User: The target is a bacterial nitrate/sulfonate/bicarbonate ABC transporter ATP-binding protein.

Target sequence: MSTAVVLDAVSKSFAGTAIFREFSLTVSTGEFVAVVGASGTGKTTLLHLIAGLEHPDAGVVHTAGGAPRLGVVFQQPRLLDWISVRKNVELAVEAAALNTDGVDAILDSVGLGGYADTFPSLLSGGQRQRVAVARAFAVQPELMLLDEPFSALDEITGRRLRLLLQELWLQRPLSGLLVTHNPLEAALLADRVIVLSGRPAFVTREYVINLPRPRSPEDPALFDASRRIVADLL

Starting minibinder: MSDELKEILELLDDLDIEVELFFLFSEDNFYLHLQDPNGDEFALIRKGNKLRIIINGEEYVVKVKDSKELIEEYVKKVEKR

Structure prediction before any mutation:
Amino acid sequence: MSTAVVLDAVSKSFAGTAIFREFSLTVSTGEFVAVVGASGTGKTTLLHLIAGLEHPDAGVVHTAGGAPRLGVVFQQPRLLDWISVRKNVELAVEAAALNTDGVDAILDSVGLGGYADTFPSLLSGGQRQRVAVARAFAVQPELMLLDEPFSALDEITGRRLRLLLQELWLQRPLSGLLVTHNPLEAALLADRVIVLSGRPAFVTREYVINLPRPRSPEDPALFDASRRIVADLL
Amino acid sequence: MSDELKEILELLDDLDIEVELFFLFSEDNFYLHLQDPNGDEFALIRKGNKLRIIINGEEYVVKVKDSKELIEEYVKKVEKR
Repeated sequence: MSTAVVLDAVSKSFAGTAIFREFSLTVSTGEFVAVVGASGTGKTTLLHLIAGLEHPDAGVVHTAGGAPRLGVVFQQPRLLDWISVRKNVELAVEAAALNTDGVDAILDSVGLGGYADTFPSLLSGGQRQRVAVARAFAVQPELMLLDEPFSALDEITGRRLRLLLQELWLQRPLSGLLVTHNPLEAALLADRVIVLSGRPAFVTREYVINLPRPRSPEDPALFDASRRIVADLL
Repeated sequence: MSDELKEILELLDDLDIEVELFFLFSEDNFYLHLQDPNGDEFALIRKGNKLRIIINGEEYVVKVKDSKELIEEYVKKVEKR
């Protein structure tokens, strides 16, 4: 009940380039944290450290339970084009050692109820990303990691998918970390926004988003919150 | 990370196979979505001591200890086309 993720004094370098030096970050259980920063500030490295794909050179990375069940959404949906939408989701569910009985219901919840037997190459980019979101929730994650999940989408499609993600999160609140360059989606989705800068990266600013959910991009208070974040990125 | 997952990740790196997406559930249960050197996508799914390899709509099931040769043979064929 206290923390989902702890990075404590973490240092990490690649090819002699320091990405983090004594970097610390905590995500509370049930908290949705957004990390905002320019490309190349170590945002993806942060996710890889949390996921256990990378090890710190120094310091400690701790996740609740040691190996939480991860849900992951990346900028690219990463679907296998030669198997159906249903099968793409089922593969992840099977890897989690879960039964696949709920897959069609989850596809319905992301607006793809009629597309379960469709192949991904026939889907729009927005529909493909909806499959990726469905897949990430279908594994019943304890920790959700999202890396630029909306950045390849046009504005209208991206807006709809951000609202869908909020809706799904409200139905099943999770601990989560969103990496994005978009201050509006950070303010829309997160409880707390952390701004990363520098090489090696460090936290330059932290915002608590004190707005009730569900949130709307049409809300002036949300726009004001995102504007403060934009100012720190420029 | 288990020694076996670490060995698989090292093999993939040695073969220039990029991990594009991952779901990590335990040492013995994971899903890796991969891109081979030609940019074609495939999946590795571990459940217990077995590895499922999903390539071009075909599924291969091998023991984890036997997977290196299969993955290497696949990459070699892809690079020769």

Reply: All structures here, and all verdicts on whether binding rises, falls or holds, are computed rather than measured.

User: The starting design is our reference. Tell me whether swapping E to D at position 20 and F to D at 23 affects binding. Binder E20 forms a salt bridge with target R78, and F23 rests against target G71, R135, A136 and V139.

Reply: It seems to: predicted binding weakens sharply, and no reliable pose emerges. A likely cause is replacing a ring with a charge on a largely nonpolar patch, though the swaps aren't separated.

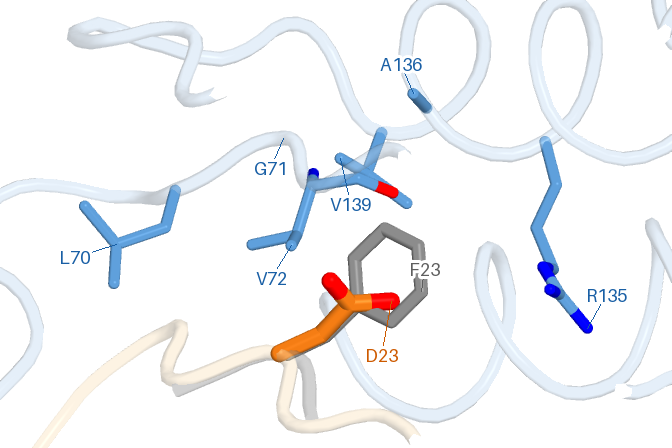
Binder F to D at position 23 near target G71, R135 and V139, with the old side chain gray, the new one orange and target residues blue. Only one of the repeated predictions is pictured each time, with dashes for its possible hydrogen bonds; the text goes by what most predictions agree on, which may be fewer bonds.

User: Categorise K to L at position 47 with N to E at 56: affinity-enhancing, affinity-reducing or affinity-neutral. K47 grazes target E94, and N56 grazes target W82.

Reply: Affinity-enhancing, by prediction, so this mutant becomes the reference. L47 settles against target A97 and E56 against W82. Both glancing contacts give way to closer packing, and either could account for the gain.

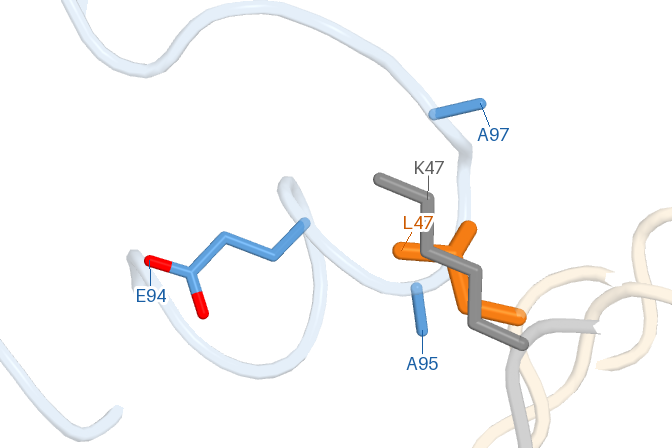
K to L at position 47, with target E94, A95 and A97.

User: What are L to I at position 24 and N to R at 29 likely to do to binding? L24 touches target A51 and pairs backbones with target L70, while N29 hydrogen-bonds to target A95's backbone.

Reply: Likely nothing, so the reference stays. I24 lies against target A51 and L53, and R29 against A97. The new packing may offset the lost hydrogen bonds.

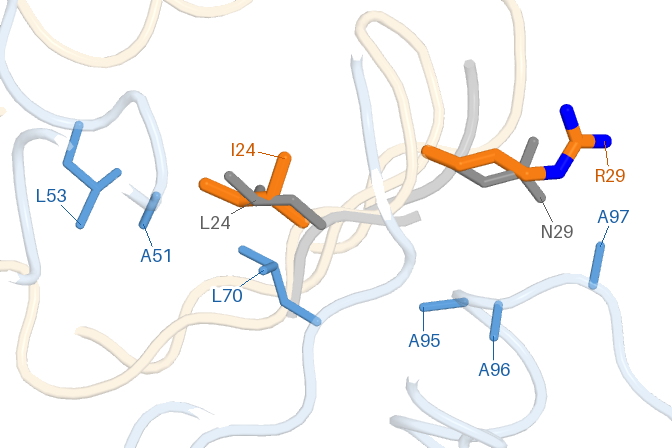
L to I at position 24 and N to R at 29, with target A51, L53, L70 and A95 to A97.

User: What do N to L at position 29 and I to V at 54 do to affinity? N29 has that bond to target A95, and I54 leans on target L91.

Reply: They lower predicted affinity greatly. L29 meets target A97, and V54 contacts W82 instead of L91. R29 gave up the same hydrogen bond without evident cost, so suspicion falls on the shorter valine, although leucine may itself suit position 29 poorly.

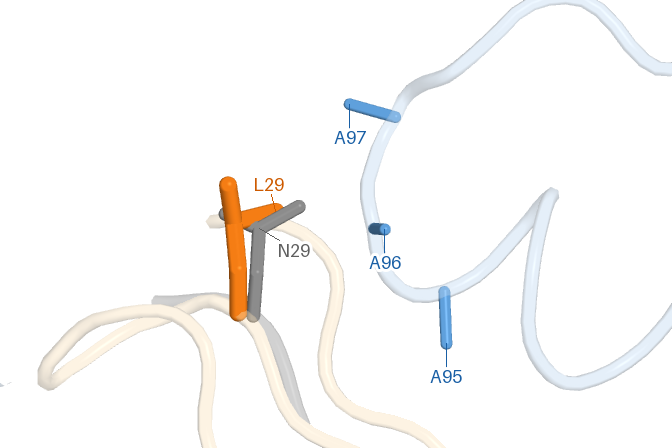
N to L at position 29, with target A95, A96 and A97.

User: Does this mutant strengthen the binder's hold: V to G at position 19, F to Y at 25, E to A at 41 and R to K at 52? V19 has no steady contact, and F25 sits among target R69, A95, A96 and V139. E41 pairs with target R78, and R52 with target E94, near K87.

Reply: No, predicted binding gets much weaker. Y25 only brushes target A67, P68 and R69, and A41 trades the salt bridge for L80, while K52 keeps its partners. Binder L21 also leaves its site. The hydroxyl may fit F25's nonpolar niche badly, or glycine may loosen the binder's first strand.

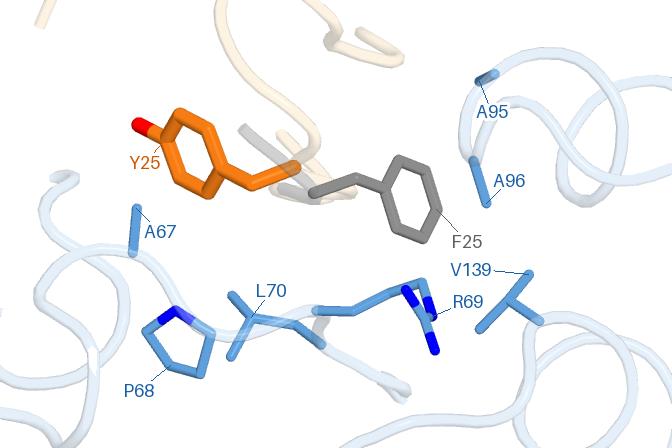
F to Y at position 25, with target A67 to L70, A95, A96 and V139.

User: Tell me whether binding changes with F to D at position 22, F to W at 25, H to D at 33 and I to Y at 55. F22 covers target H48, A51, L53, V72 and F74, and F25 occupies its niche. H33 lies along target R78 to L80, bonding to R78's backbone, and I55 skims target W82.

Reply: It seems to: predicted binding falls steeply, with no dependable pose. Placing carboxylates on mostly nonpolar surfaces and enlarging the ring at 25 are both plausible causes.

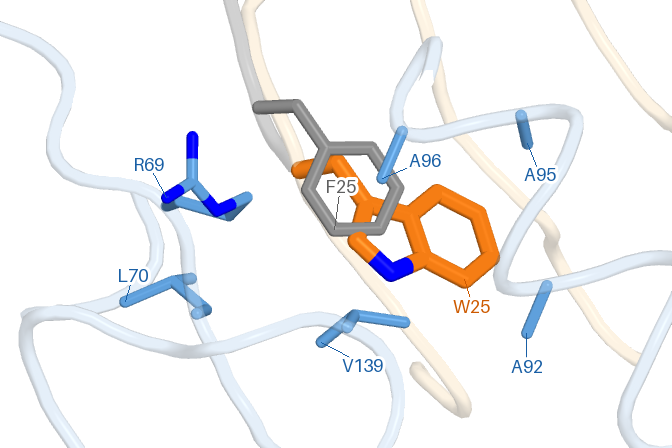
F to W at position 25, with target R69, A95, A96 and V139.

User: How would you categorise E to F at position 20 with L to I at 21? E20 pairs with target R78, and L21 contacts target V72, F74 and R78.

Reply: Affinity-reducing in the predictions. F20 still rests on R78 but cannot form a salt bridge, and I21 no longer reaches V72. Either loss could matter.

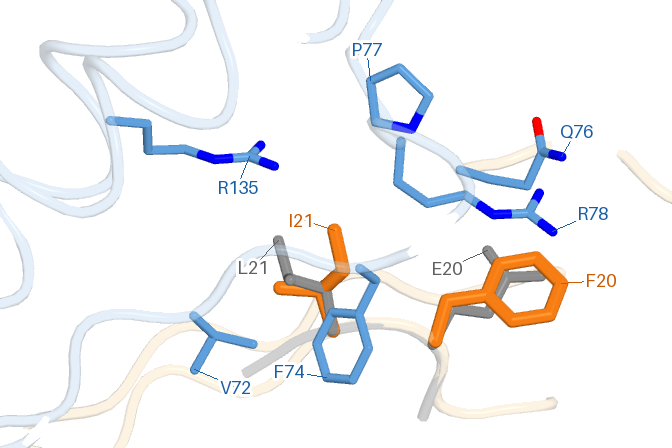
E to F at position 20 and L to I at 21, with target V72, F74 and R78.

User: What's the likely effect of F to M at position 22 and R to E at 46? F22 spans the target patch from H48 to F74, and R46 just reaches target A95.

Reply: They likely diminish binding a great deal. M22 retains only L53, E46 makes no lasting contact, and binder L24 loses target A51. Reduced packing may contribute, but so may the charge reversal.

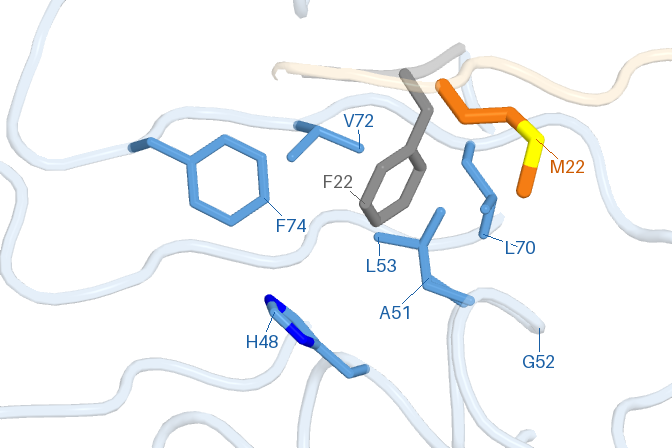
F to M at position 22, with target H48, A51, L53, V72 and F74.

User: What does L to I at position 21 do to affinity alongside F to Y at 22? These are the neighbours that share target V72 and F74.

Reply: The pair lowers predicted affinity markedly. I21 again misses V72, and binder L24 stops packing against target L70. Y22 keeps phenylalanine's contacts, so contacts alone explain the size of the drop poorly. Burying its hydroxyl may be costly.

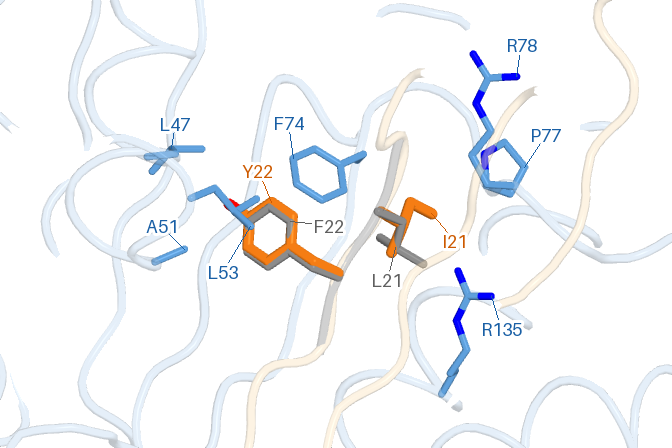
L to I at position 21 and F to Y at 22, with target A51, L53, F74 and R78.

User: Is the hold strengthened by L to R at position 9, L to Y at 21, I to Y at 45 and E to M at 56? On the target, L9 touches L53, L21 touches V72, F74 and R78, I45 touches L91 and A95, and E56 touches W82.

Reply: No, binding is predicted to be far weaker, and the binder finds no convincing placement. Larger, more polar residues replace aliphatic ones at 9, 21 and 45, which may disrupt the fit or the fold.

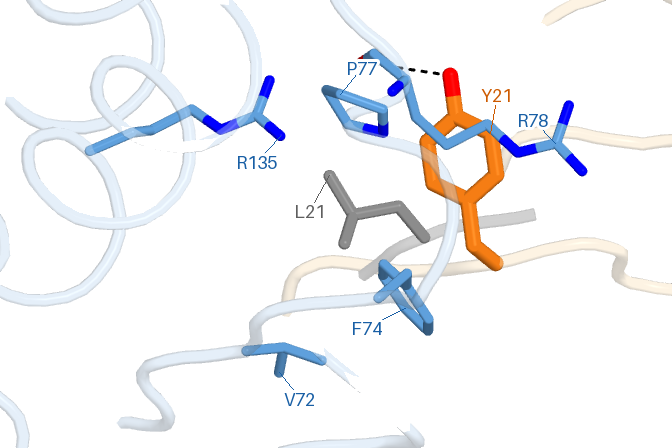
L to Y at position 21, with target V72, F74, R78 and R135.

User: Tell me whether E to I at position 41 and F to M at 42 affect binding. E41 pairs with target R78, and F42 lightly touches target L80 and W82.

Reply: They seem to: predicted binding weakens. I41 merely skims L80 and W82, and M42 loses steady contact. Binder L21 slips off target V72 and binder H33 off R78, so a wider shift may matter more than the salt bridge.

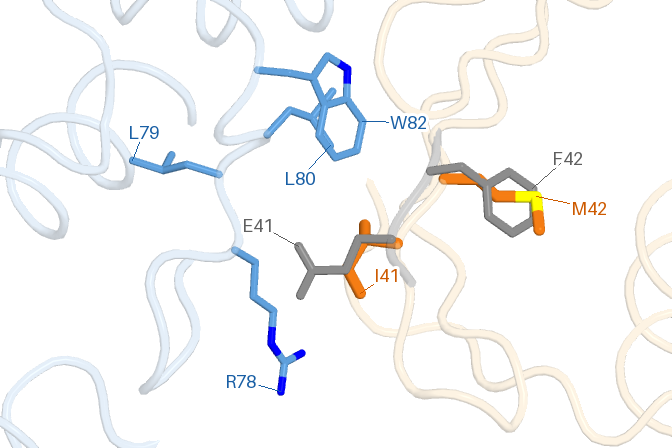
E to I at position 41 and F to M at 42, with target R78 to L80 and W82.

User: Categorise E to D at position 20 with N to S at 29. The old residues bond to target R78 and target A95's backbone, respectively.

Reply: Affinity-neutral, as modelled, so the reference is unchanged. Both shorter residues keep those bonds, and binder E41's salt bridge disappears without evident cost. Tolerance of D20 points to D23 as the problem in the first mutant.

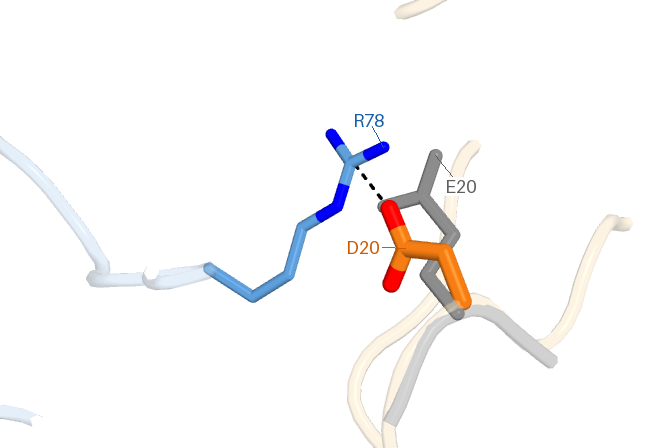
E to D at position 20, with target R78.

User: What's likely to come of L to I at position 24, E to D at 27, F to A at 30 and I to L at 45? L24 contacts target A51 and L70, E27 has no regular partner, F30 grazes target A95, and I45 rests on target L91 and A95.

Reply: They likely enhance binding, and this mutant becomes the reference. I24 keeps the backbone bond to L70, D27 brushes target A67, and A30 and L45 retain their predecessors' contacts. Binder Y31 now packs against target A92, suggesting a closer fit to that helix, though no single swap can be credited.

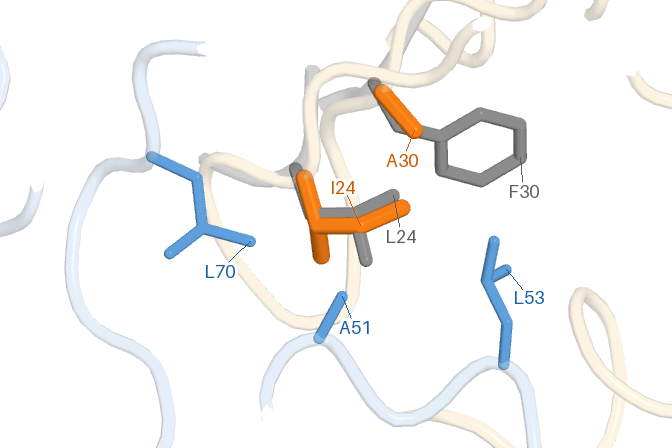
L to I at position 24 and F to A at 30, with target A51, L53 and L70.

User: What do F to M at position 23 and H to F at 33 do to affinity? F23 contacts target G71, V72, R135, A136 and V139. H33 lines target R78 to L80 and bonds to R78's backbone.

Reply: They raise predicted affinity, and both join the reference. M23 keeps G71, V72 and R135, while F33 keeps the packing without the hydrogen bond. Binder L21 gains target R135, and F22 loses V72. Phenylalanine may suit the target's leucines better, or flexible methionine may ease the fit.

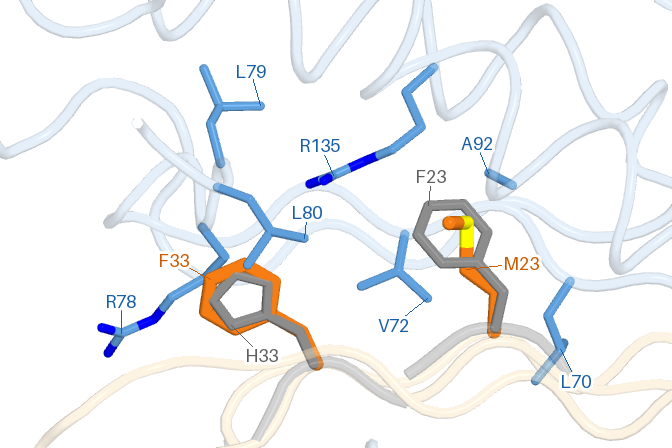
F to M at position 23 and H to F at 33, with target V72, R78 to L80 and R135.

User: Do A to W at position 30 and Y to D at 31 strengthen the hold? A30 is in slight contact with target A95, and Y31 lies on target L91 and A92.

Reply: No, predicted binding gets much weaker, leaving no trustworthy pose. Aspartate probably suits that nonpolar helix face poorly, and tryptophan may add crowding.

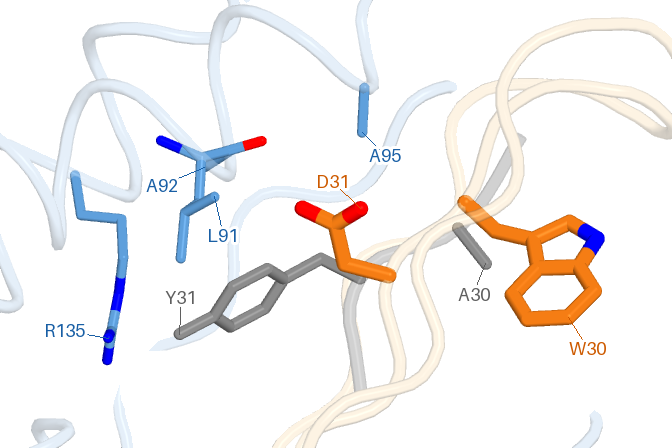
A to W at position 30 and Y to D at 31, with target L91, A92, A95 and R135.

User: Tell me whether F to S at position 42 and L to M at 70 affect binding. F42 skims target L80 and W82, and the binder's own L70, in its second helix, has no steady target contact.

Reply: They seem to: predicted binding drops heavily, with no clear pose. Such light contacts don't explain that. These residues may instead support the binder's fold.

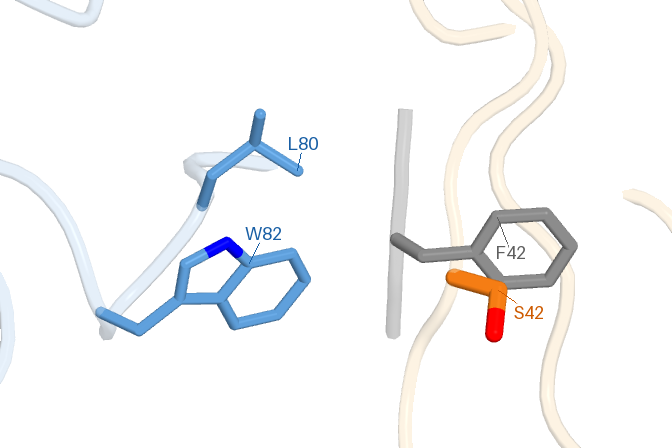
F to S at position 42, with target L80 and W82.

User: Categorise F to Q at position 22, E to D at 41, L to M at 47 and I to T at 55. On the target, F22 covers H48, A51, L53 and F74, E41 pairs with R78, L47 now touches A95, and I55 grazes W82.

Reply: Predicted affinity-neutral, so the reference stands. Q22 keeps L53 and hydrogen-bonds to A51's backbone, perhaps compensating for the ring in a way methionine cannot. D41 loses the salt bridge, M47 meets target E94, and T55 still grazes W82. Neither the ring at 22 nor the bridge at 41 appears essential here.

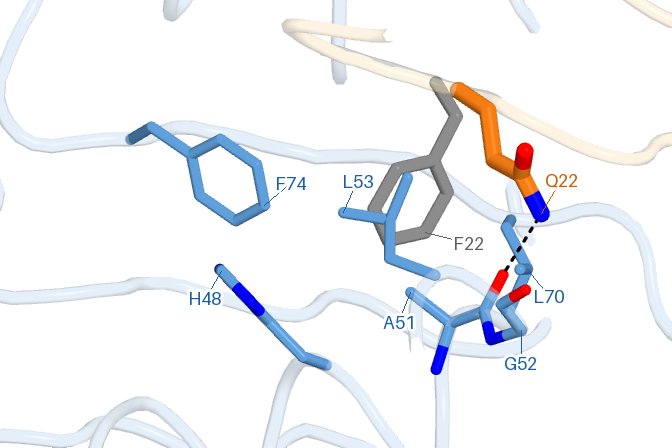
F to Q at position 22, with target H48, A51, L53 and F74.

User: What's likely to happen with L to Y at position 9, L to F at 21, I to V at 24 and E to F at 56? On the target, L9 touches L53, L21 touches V72, F74, R78 and R135, I24 bonds to L70's backbone, and E56 touches W82.

Reply: They likely diminish binding. Each new residue keeps the same partners, and binder E41 loses a salt bridge that was dispensable before, so the contacts offer little explanation. The added rings may fit less comfortably.

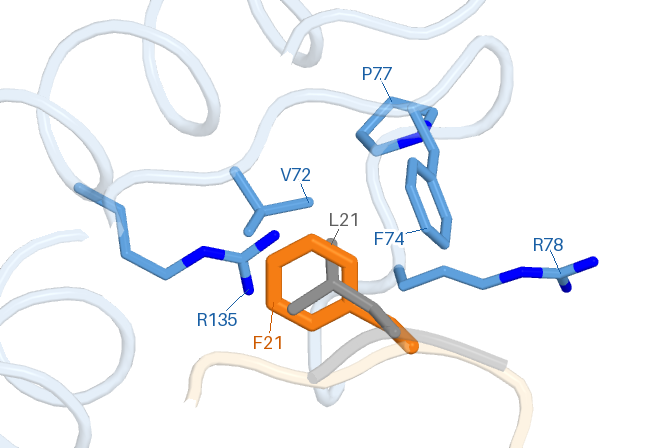
L to F at position 21, with target V72, F74, R78 and R135.

User: Which design is best overall, and what does this target want?

Reply: The best is the reference carrying M23 and F33, along with I24, D27, A30, L45, L47 and E56. It is predicted to bind far better than the start, with a confidently modelled interface.

Final sequence: MSDELKEILELLDDLDIEVELFMIFSDDNAYLFLQDPNGDEFALLRLGNKLRIIIEGEEYVVKVKDSKELIEEYVKKVEKR

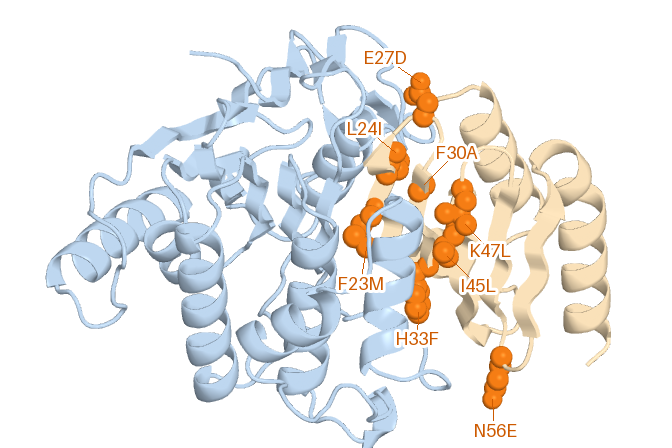
The whole final complex, with the target pale blue, the binder pale orange and side chains that differ from the start as orange spheres.

The predictions favor a largely nonpolar sheet face, with binder position 24 bonded to target L70's backbone. On that first strand, they favor leucine at 21 against target V72 and F74, methionine or phenylalanine at 23 by target G71 and R135, and phenylalanine at 25 by target A96 and V139. Position 22, over target A51 and L53, takes phenylalanine, or glutamine in one combination.

Binder Y31, L45, L47 and I54 cover the target helix around L91 to A95, and F33 lines target R78 to L80. Polar partners complete the interface: an acid at 20 for target R78, R52 for target E94 and E56 against target W82. Position 29 accepts asparagine, serine or arginine.

The predictions disfavor aspartate at 22, 23, 31 or 33, larger rings at 25, tyrosine or methionine at 22, and replacing L21, F42 or I54. Because every swap came with others, these preferences are inferences about individual positions.